Reading the interface between a minibinder and a DUF305 protein

A helical methionine lies among the leucines, alanines and valines of a largely nonpolar site on the target, a DUF305 domain-containing protein from Actinomycetota. The binder is a 63-residue helical minibinder that meets this site mainly through its first helix. All structures and binding outcomes here are computed predictions, unconfirmed by experiment.

Target sequence: MRASARARRRGAALAGACALTLSVALAGWGQDETESYCAEVSARQDELAGHLDEGGPDALLRALPVLEDLGEEAPGDLADEWHQVLGRLRALDSALREAGVDPASYDREEPPGDLSGAQRSAIDGAAGELVSERTAEAMAGLEQQARDVCKTPLVP

Starting binder: MKLLLALLRIFLQFEDDYEGEESEELYRFMARRAENIGDDEEELREYERELRIFRDILRKYSR

This is the structural model for those sequences.
């Protein structure tokens, strides 16, 4: 049970005679990837909801650091879903940064005058790949898994 | 709902060039999801409101 990952803590050598050793040893027994992930979902869900409830065109981009933390904790059976969501969202974030575009103030009908055709095409292409059935399906799966397995909504 | 709603808002903000059939398939997927995902009536109504905006845009630019 994830013992191989816990074995990487071999430097602790049970000489972990620090005051926390007693508690740490007990806590280590529940190193289920799913349990850790669900704990992170519960810990970050209000922050995630706050970004999305505030709204605006950059809501997902503002939430990206939280989404990345969740993806890092995700068990392997969610890896494809998180890879799809994060990969596409990172691509849009990168296209905007490379163009020097502030997503909160971007107006597609009046884009910055110094935005090149290639930069606009990169933003449009990244947005189109992000907003796809595949990403929507991945997001729906992540939401359903949180409800079914973590017993809490991913985004309350 | 909120993730899918936020995804839709990115589309409405950044995308202004569609392939009509692909966008219509995405619309149908998102509309079908509303039937299967949410029990929260208020979130469902907000999601359906944004879906209608999406549909109206598709109709305006596809026809």
């Amino acid at each position: 049970m994830r013992a191989s990952a816990r074995a990487r803590r071999r430097g602790a050598a049970l000489a972990g005679a620090c005051a926390l050793t007693l508690s740490v040893a007990l806590a280590g027994w529940g190193q289920d990837e799913t349990e850790s992930y669900c704990a992170e979902v519960s810990a970050r869900q209000d922050e995630l909801a706050g970004h999305l409830d505030e709204g605006g065109p950059d809501a997902l981009l503002r939430a990206l650091p939280v989404l990345e933390d969740l993806g890092e904790e995700a068990p392997g059976d969610l890896a494809d879903e998180w890879h799809q969501v994060l990969g596409r969202l990172r691509a849009l974030d990168s296209a905007l940064r490379e163009a020097g575009v502030d997503p909160a103030s971007y107006d597609r009908e009046e884009p910055p005058g110094d935005l090149s055709g290639a930069q606009r095409s990169a933003i449009d292409g990244a947005a189109g790949e992000l907003v796809s059935e595949r990403t929507a399906e991945a997001m729906a799966g992540l939401e359903q898994q949180a409800r079914d397995v973590c017993k809490t909504p991913l985004v309350p | 709902m909120k993730l899918l709603l936020a995804l839709l808002r990115i589309f409405l903000q950044f995308e202004d060039d569609y392939e009509g059939e692909e966008s219509e398939e995405l619309y149908r997927f998102m509309a079908r999801r509303a039937e299967n995902i949410g029990d929260d009536e208020e979130e469902l109504r907000e999601y359906e409101r944004e879906l209608r905006i999406f549909r109206d845009i598709l109709r305006k630019y596809s026809r």

Each mutant applies its swaps to the best binder so far, called the reference, which at first is the starting design.

1. Q: Binder Arg9 grazes target Leu52 and Gly55, while binder Glu22, on the second helix, has no steady partner. What is your call on R9Q with E22F: keep, cut or indifferent? A: Keep; predicted binding improves, and this mutant becomes the reference. Gln9 hydrogen-bonds to the backbone of target Gly56, and Phe22 rests against target Val131 and Ser132. An amide suits exposed backbone and a ring can cover a valine, so either swap may contribute.

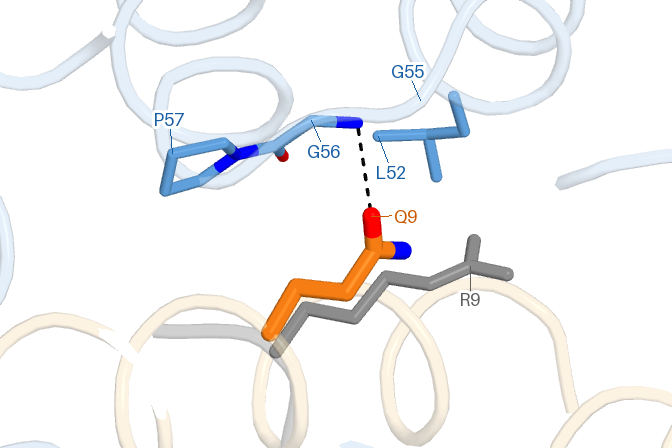
R9Q near target Leu52, Gly55, Gly56 and Pro57, with the old side chain gray, the new one orange and target residues blue. The close-ups each come from a single predicted structure, whose polar contacts are dashed; the text follows the consensus of the predictions, so the two can differ.

2. Q: Binder loop residues Asp17 and Glu19 make no lasting contact with the target. What happens to binding with D17L and E19T? A: It is predicted to fall. Neither new side chain engages the target, and binder Glu15 loses its contact with target Ala127 and its hydrogen bond to Gly128. The swaps may act indirectly, by changing the loop's shape.

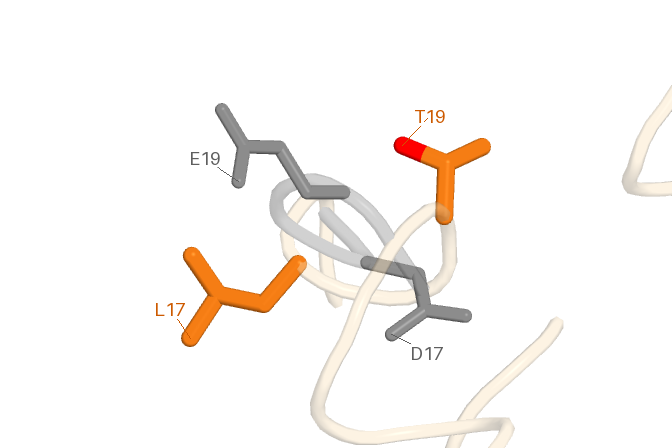
D17L and E19T, with the old binder laid onto the new pose and no target residue close enough to draw.

3. Q: Binder Leu4, on the first helix, lies against target Ala136 and Met139. What would you expect from L4F? A: Expect weaker binding. Phe4 touches Ala136 and Ala140 but leaves Met139, and the backbone of binder Leu3 loses its hydrogen bond to target Glu143. The larger ring probably nudges the start of the helix out of place.

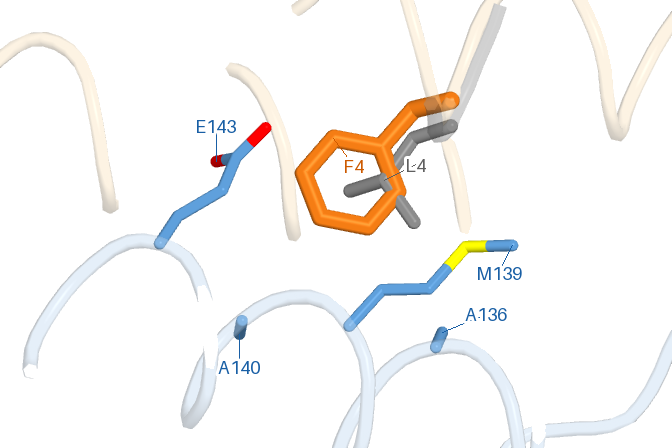
L4F beside target Ala136, Met139, Ala140 and Glu143.

4. Q: Binder Lys2 forms a salt bridge with target Asp53, touches Val155 and hydrogen-bonds to the Pro156 backbone. Binder Phe11, further along the first helix, meets target Val131. Can you tell whether K2V with F11W helps or harms the interface? A: Predicted binding suffers badly. The mutant has no reliable placement, so its contacts are unknown. Valine cannot supply lysine's charge and tryptophan may be too bulky, but the two effects cannot be separated.

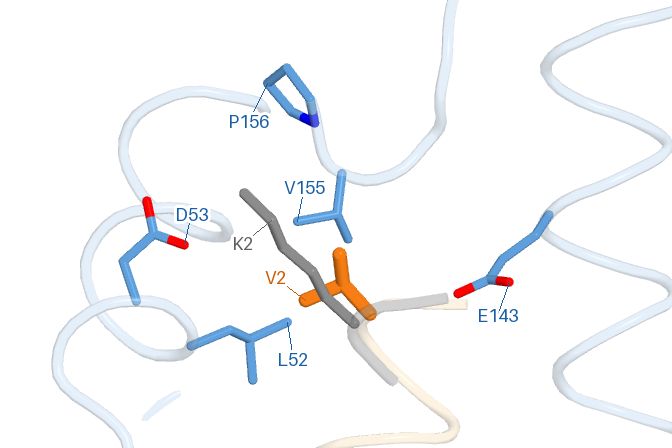
K2V with target Leu52, Asp53, Glu143, Val155 and Pro156.

5. Q: Binder Met1 brushes target Glu143, and binder Glu43, on the third helix, forms a salt bridge with target Arg147. How should M1Y with E43V compare with the reference? A: Binding is predicted to be severely impaired, and no trustworthy complex emerges. Removing the charge that pairs with Arg147 is a plausible cause, though the terminal tyrosine may share the blame.

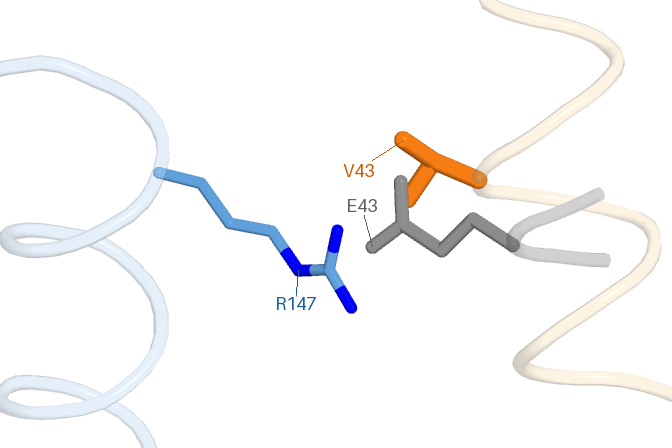
E43V next to target Arg147.

6. Q: Binder Asp17, in the loop after the first helix, has no steady target partner. Is D17L alone one to keep, cut or treat as indifferent? A: Cut; modelled binding worsens. Leu17 finds no partner either, and binder Glu15 again lets go of target Ala127 and Gly128. This swap is therefore costly without E19T, perhaps because aspartate supports turns better than leucine does.

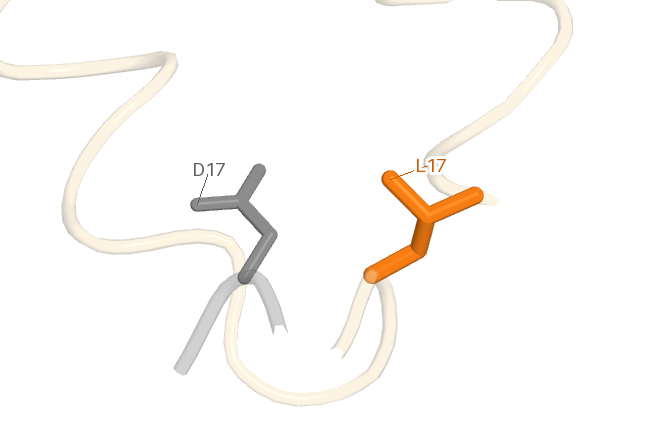
D17L, with no target residue near enough to show.

7. Q: Binder Gln9 hydrogen-bonds to the backbone of target Gly56, while binder Glu15 touches target Ala127 and bonds to the Gly128 backbone. What happens with Q9W and E15K? A: Computed binding goes down. Trp9 still touches Gly56 but makes no hydrogen bond. Lys15 lies along target Asp124, Ala127 and Gly128, with hydrogen bonds to Asp124 and Arg108. The lost bond at position 9 may outweigh these additions, although neither swap is tested alone.

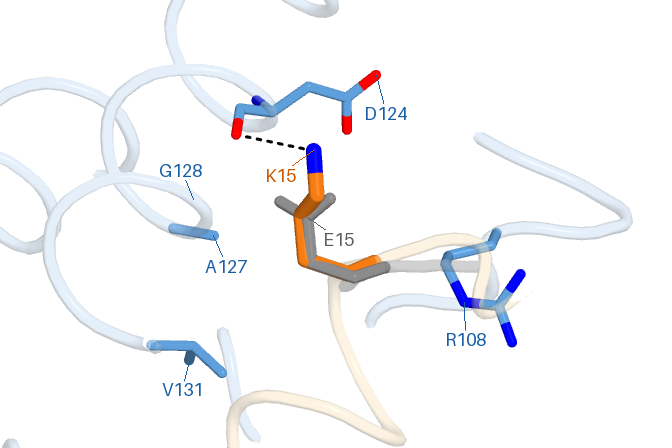
E15K among target Arg108, Asp124, Ala127, Gly128 and Val131.

8. Q: Binder Leu3 nestles against target Leu52, Met139 and Glu143, and binder Glu43 pairs with target Arg147. What would you expect if L3V and E43I were applied? A: Expect much weaker binding. No dependable bound arrangement is found. Valine has less reach than leucine and favors helices less, while isoleucine cannot form a salt bridge, so either could be responsible.

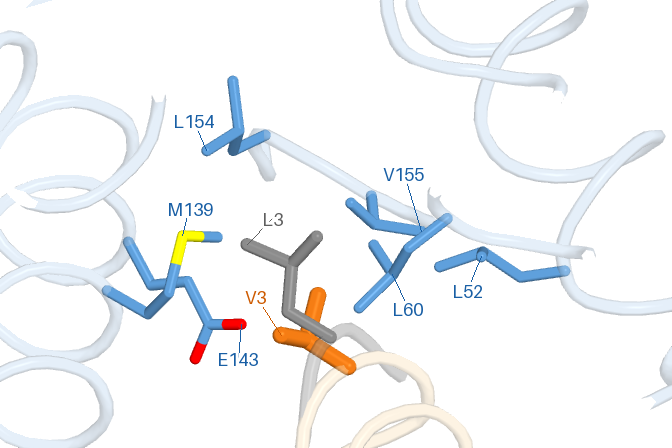
L3V with target Leu52, Leu60, Met139, Glu143, Leu154 and Val155.

9. Q: Binder Leu4 contacts target Ala136 and Met139, and binder Gln9 bonds to target Gly56. Can you say whether L4F with Q9A helps or harms? A: Binding suffers in the prediction. Phe4 retains Met139 this time and adds Ala140, yet binder Leu3 again loses its backbone bond to target Glu143. Ala9 only skims target Gly56 and Pro57. The extra nonpolar contact apparently fails to make up for the missing hydrogen bonds.

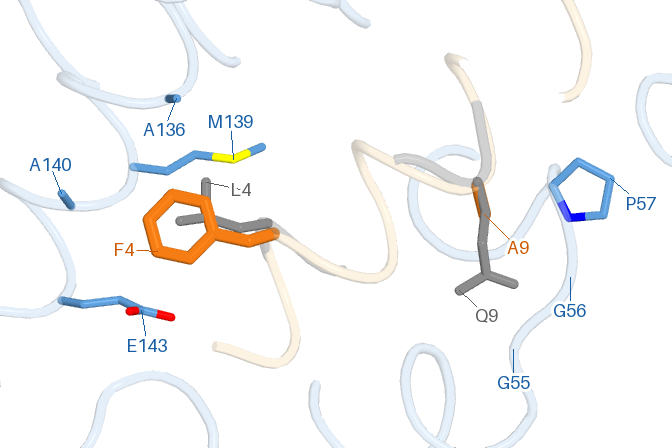
L4F and Q9A with target Gly55, Gly56, Pro57, Ala136, Met139, Ala140 and Glu143.

10. Q: Binder Lys2 engages target Asp53, Val155 and Pro156, whereas binder Leu12 has no regular contact. What is the expected outcome of K2R with L12A? A: Binding is expected to fall below that of the reference. Arg2 preserves lysine's partners and adds target Leu52 and Glu143, while Ala12 stays clear. However, binder Leu3 leaves Leu52, and binder Gln9 and Gln13 lose bonds to target Gly56 and Pro103, suggesting that the helix sits less well.

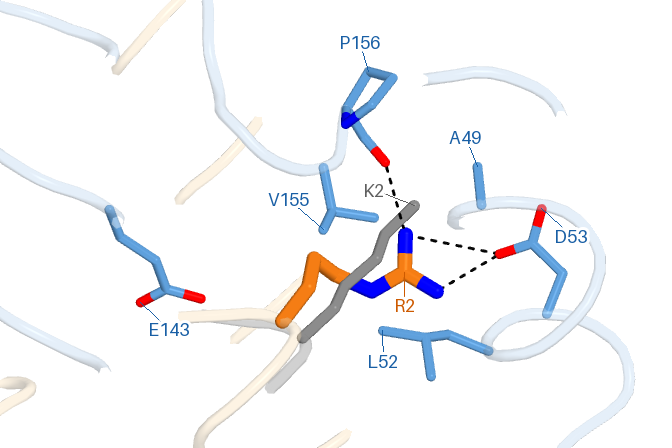
K2R near target Ala49, Leu52, Asp53, Glu143, Val155 and Pro156.

11. Q: Binder Ile10 touches target Leu60, Leu130 and Val131. Binder Phe14, ending the first helix, sits among target Leu96, Pro103, Tyr106, Ile123 and Ala127. Keep, cut or indifferent for I10L with F14Y? A: Cut; predicted binding worsens. Leu10 trades Val131 for target Leu61 and Leu92, while Tyr14 gains Leu92 but loses Pro103 and Ala127. Binder Gln9 also parts from target Gly56. The altered shapes may disturb the fit along the helix.

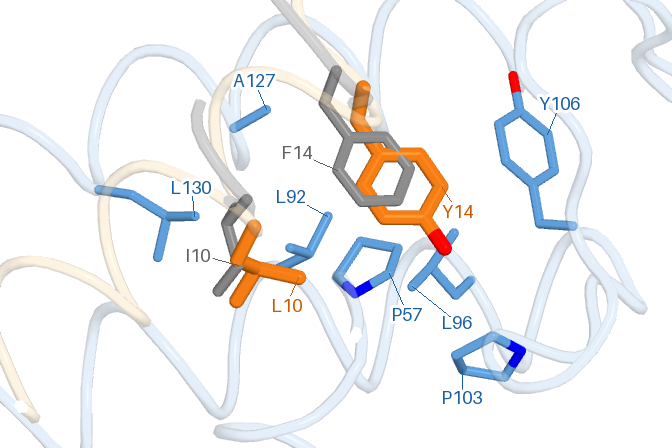
F14Y and I10L with target Pro57, Leu92, Leu96, Pro103, Tyr106, Ala127 and Leu130.

12. Q: Binder Leu12 lacks a steady partner, and binder Phe14 occupies the pocket around target Leu96 and Pro103. What happens to binding with L12I and F14Y? A: It is predicted to drop. Ile12 just reaches target Arg108, and Tyr14 again loses Pro103. Both tyrosine mutants suggest that a hydroxyl is unwelcome in this nonpolar pocket, though each carries a second swap.

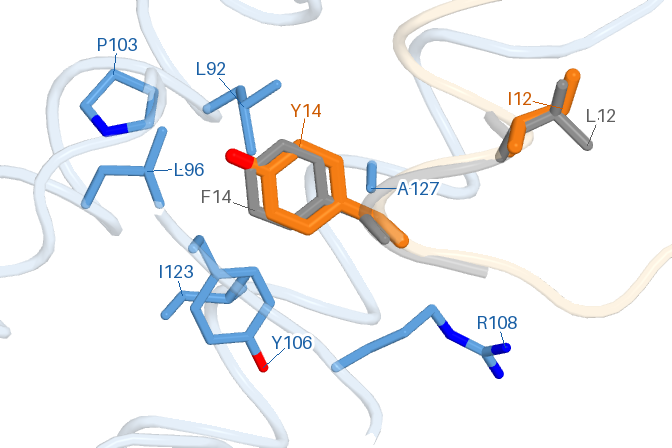
F14Y and L12I with target Leu92, Leu96, Pro103, Tyr106, Arg108, Ile123 and Ala127.

13. Q: Binder Asp16, in the loop, forms a salt bridge with target Arg108, while binder Glu25, on the second helix, sits near target Glu133. What would you expect from D16E with E25K? A: Expect stronger binding; both swaps enter the reference. Glu16 only grazes Arg108, and Lys25 makes scant contact with Glu133. Relief of repulsion between the two glutamates is a plausible explanation, but E25K is not tested alone.

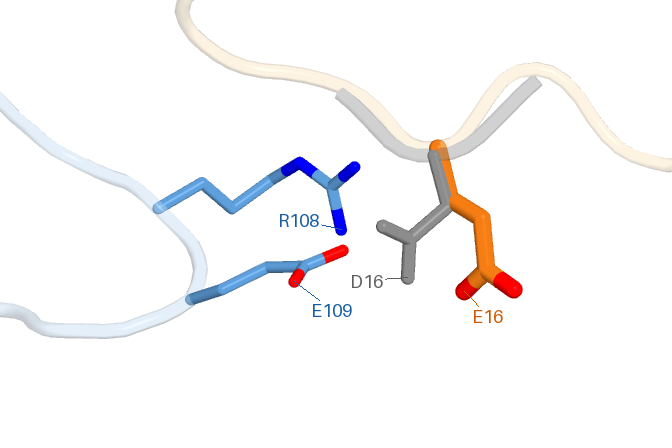
D16E beside target Arg108 and Glu109.

14. Q: Binder Tyr47, on the third helix, lightly touches target Arg147. Can you tell whether Y47H helps or harms the interface? A: Predicted binding benefits, and the swap is carried forward. His47 has no lasting target contact. The backbone of binder Met1 gains a hydrogen bond to target Glu143, while binder Ile10 leaves target Leu92. These distant changes do not clearly explain the gain.

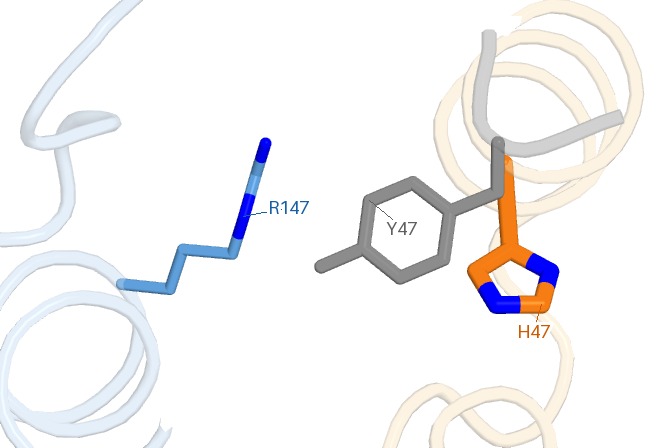
Y47H near target Arg147.

15. Q: Binder Asp17 still makes no steady contact with the target. How should D17L fare against the updated reference? A: Modelled binding is greatly impaired. Leu17 remains unengaged, and this time binder Glu15 keeps its partners, so their loss cannot be the general explanation. The contacts do not account for the result; a cost to the binder's own loop is possible.

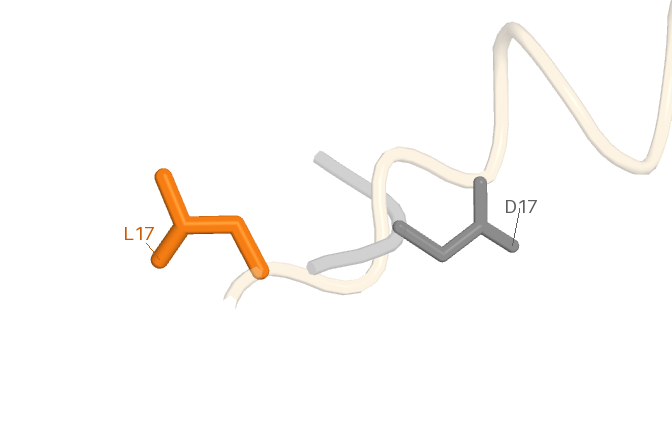
D17L, with the old binder overlaid on the new pose and no target residue within drawing range.

16. Q: Binder Leu4 rests on target Ala136 and Met139. What is your call on L4D: keep, cut or indifferent? A: Cut; predicted binding worsens sharply. Asp4 gives up both contacts and puts a negative charge near target Glu143, which loses its bond to the backbone of binder Leu3. Lost nonpolar packing and charge repulsion probably act together.

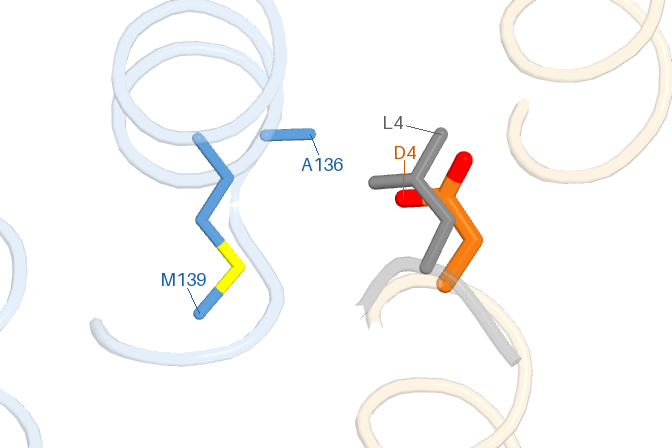
L4D beside target Ala136 and Met139.

17. Q: Binder Leu4 covers target Ala136 and Met139, while binder Asp17 stays off the interface. What happens when L4D and D17L are combined? A: Computed binding falls steeply, and the binder cannot be placed with any certainty. Each swap is unfavorable alone, and neither appears to offset the other.

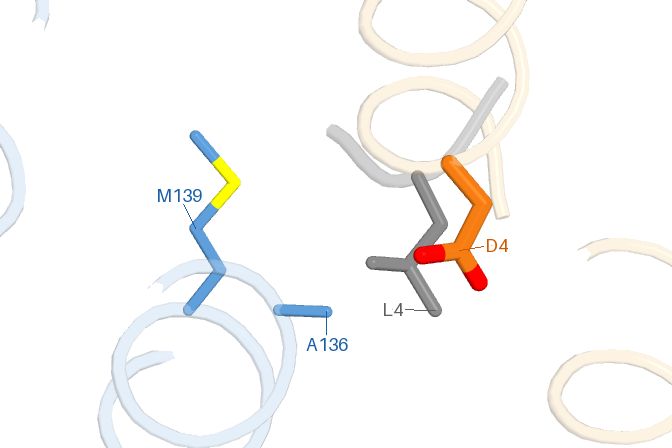
The L4D swap of this pair, with target Ala136 and Met139.

18. Q: Binder Leu3 fits against target Leu52, Met139 and Glu143, with its backbone bonded to Glu143. What would you expect from L3Y? A: Expect far weaker binding. The binder shifts, and Tyr3 retains only Met139. Binder Met1, Leu4 and Leu7 lose contacts with target Glu143, Met139 and Thr135, respectively. Tyrosine seems too large for the space that leucine fills.

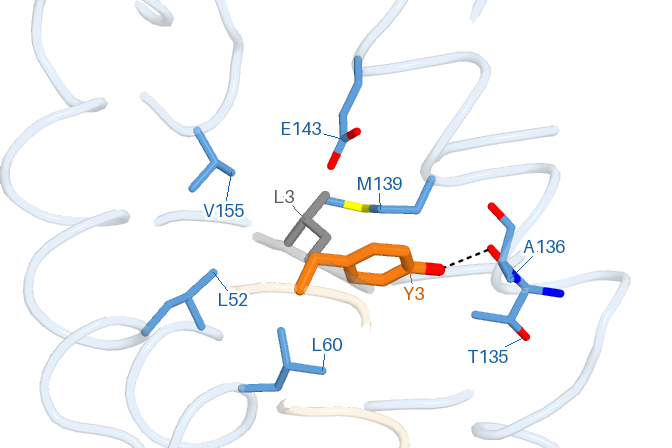
L3Y among target Leu52, Leu60, Thr135, Ala136, Met139, Glu143 and Val155.

The best design carries R9Q, D16E, E22F, E25K and Y47H. It is predicted to bind far better than the starting design, and its interface is modelled with confidence.

Final binder: MKLLLALLQIFLQFEEDYEGEFSEKLYRFMARRAENIGDDEEELREHERELRIFRDILRKYSR

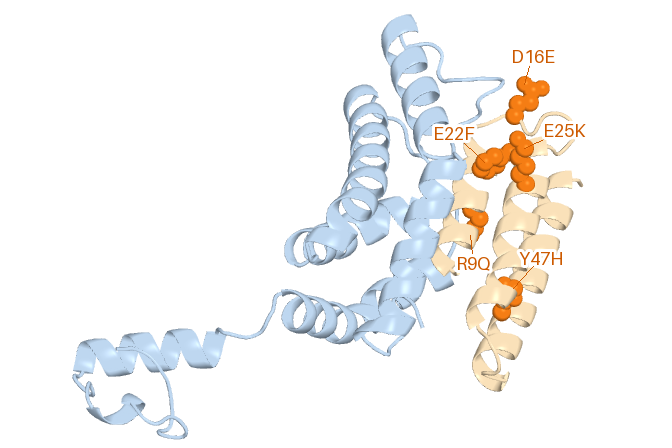
The whole final complex, with the target pale blue, the binder pale orange and side chains that differ from the start as orange spheres.

The predictions favor a binder whose first helix presents a closely fitted nonpolar face. Binder Leu3, Leu4 and Leu7 gather around target Met139, binder Ile10 and Phe11 meet target Val131, and binder Phe14 fills the pocket by target Leu96 and Tyr106. Leucine is preferred over the alternatives tried at positions 3 and 4. The case for Ile10 and Phe14 rests on paired swaps.

Around that face, the favored design has polar side chains with specific partners: binder Lys2 for target Asp53, binder Gln9 and Gln13 for backbone in the target's loops, and binder Glu43 and Glu46 for target Arg147. The backbone at the binder's N-terminus bonds to target Glu143. An aromatic ring at binder position 22 and removal of the negative charge at 25 each accompany a predicted gain, and histidine at 47 helps for unclear reasons.

The predictions argue against aromatic bulk at binder positions 3 and 4, an acidic side chain at 4, and leucine in place of Asp17, even though that residue has no steady target contact. Less conclusively, they also discourage tyrosine at 14 and nonpolar replacements for Lys2, Gln9 or Glu43.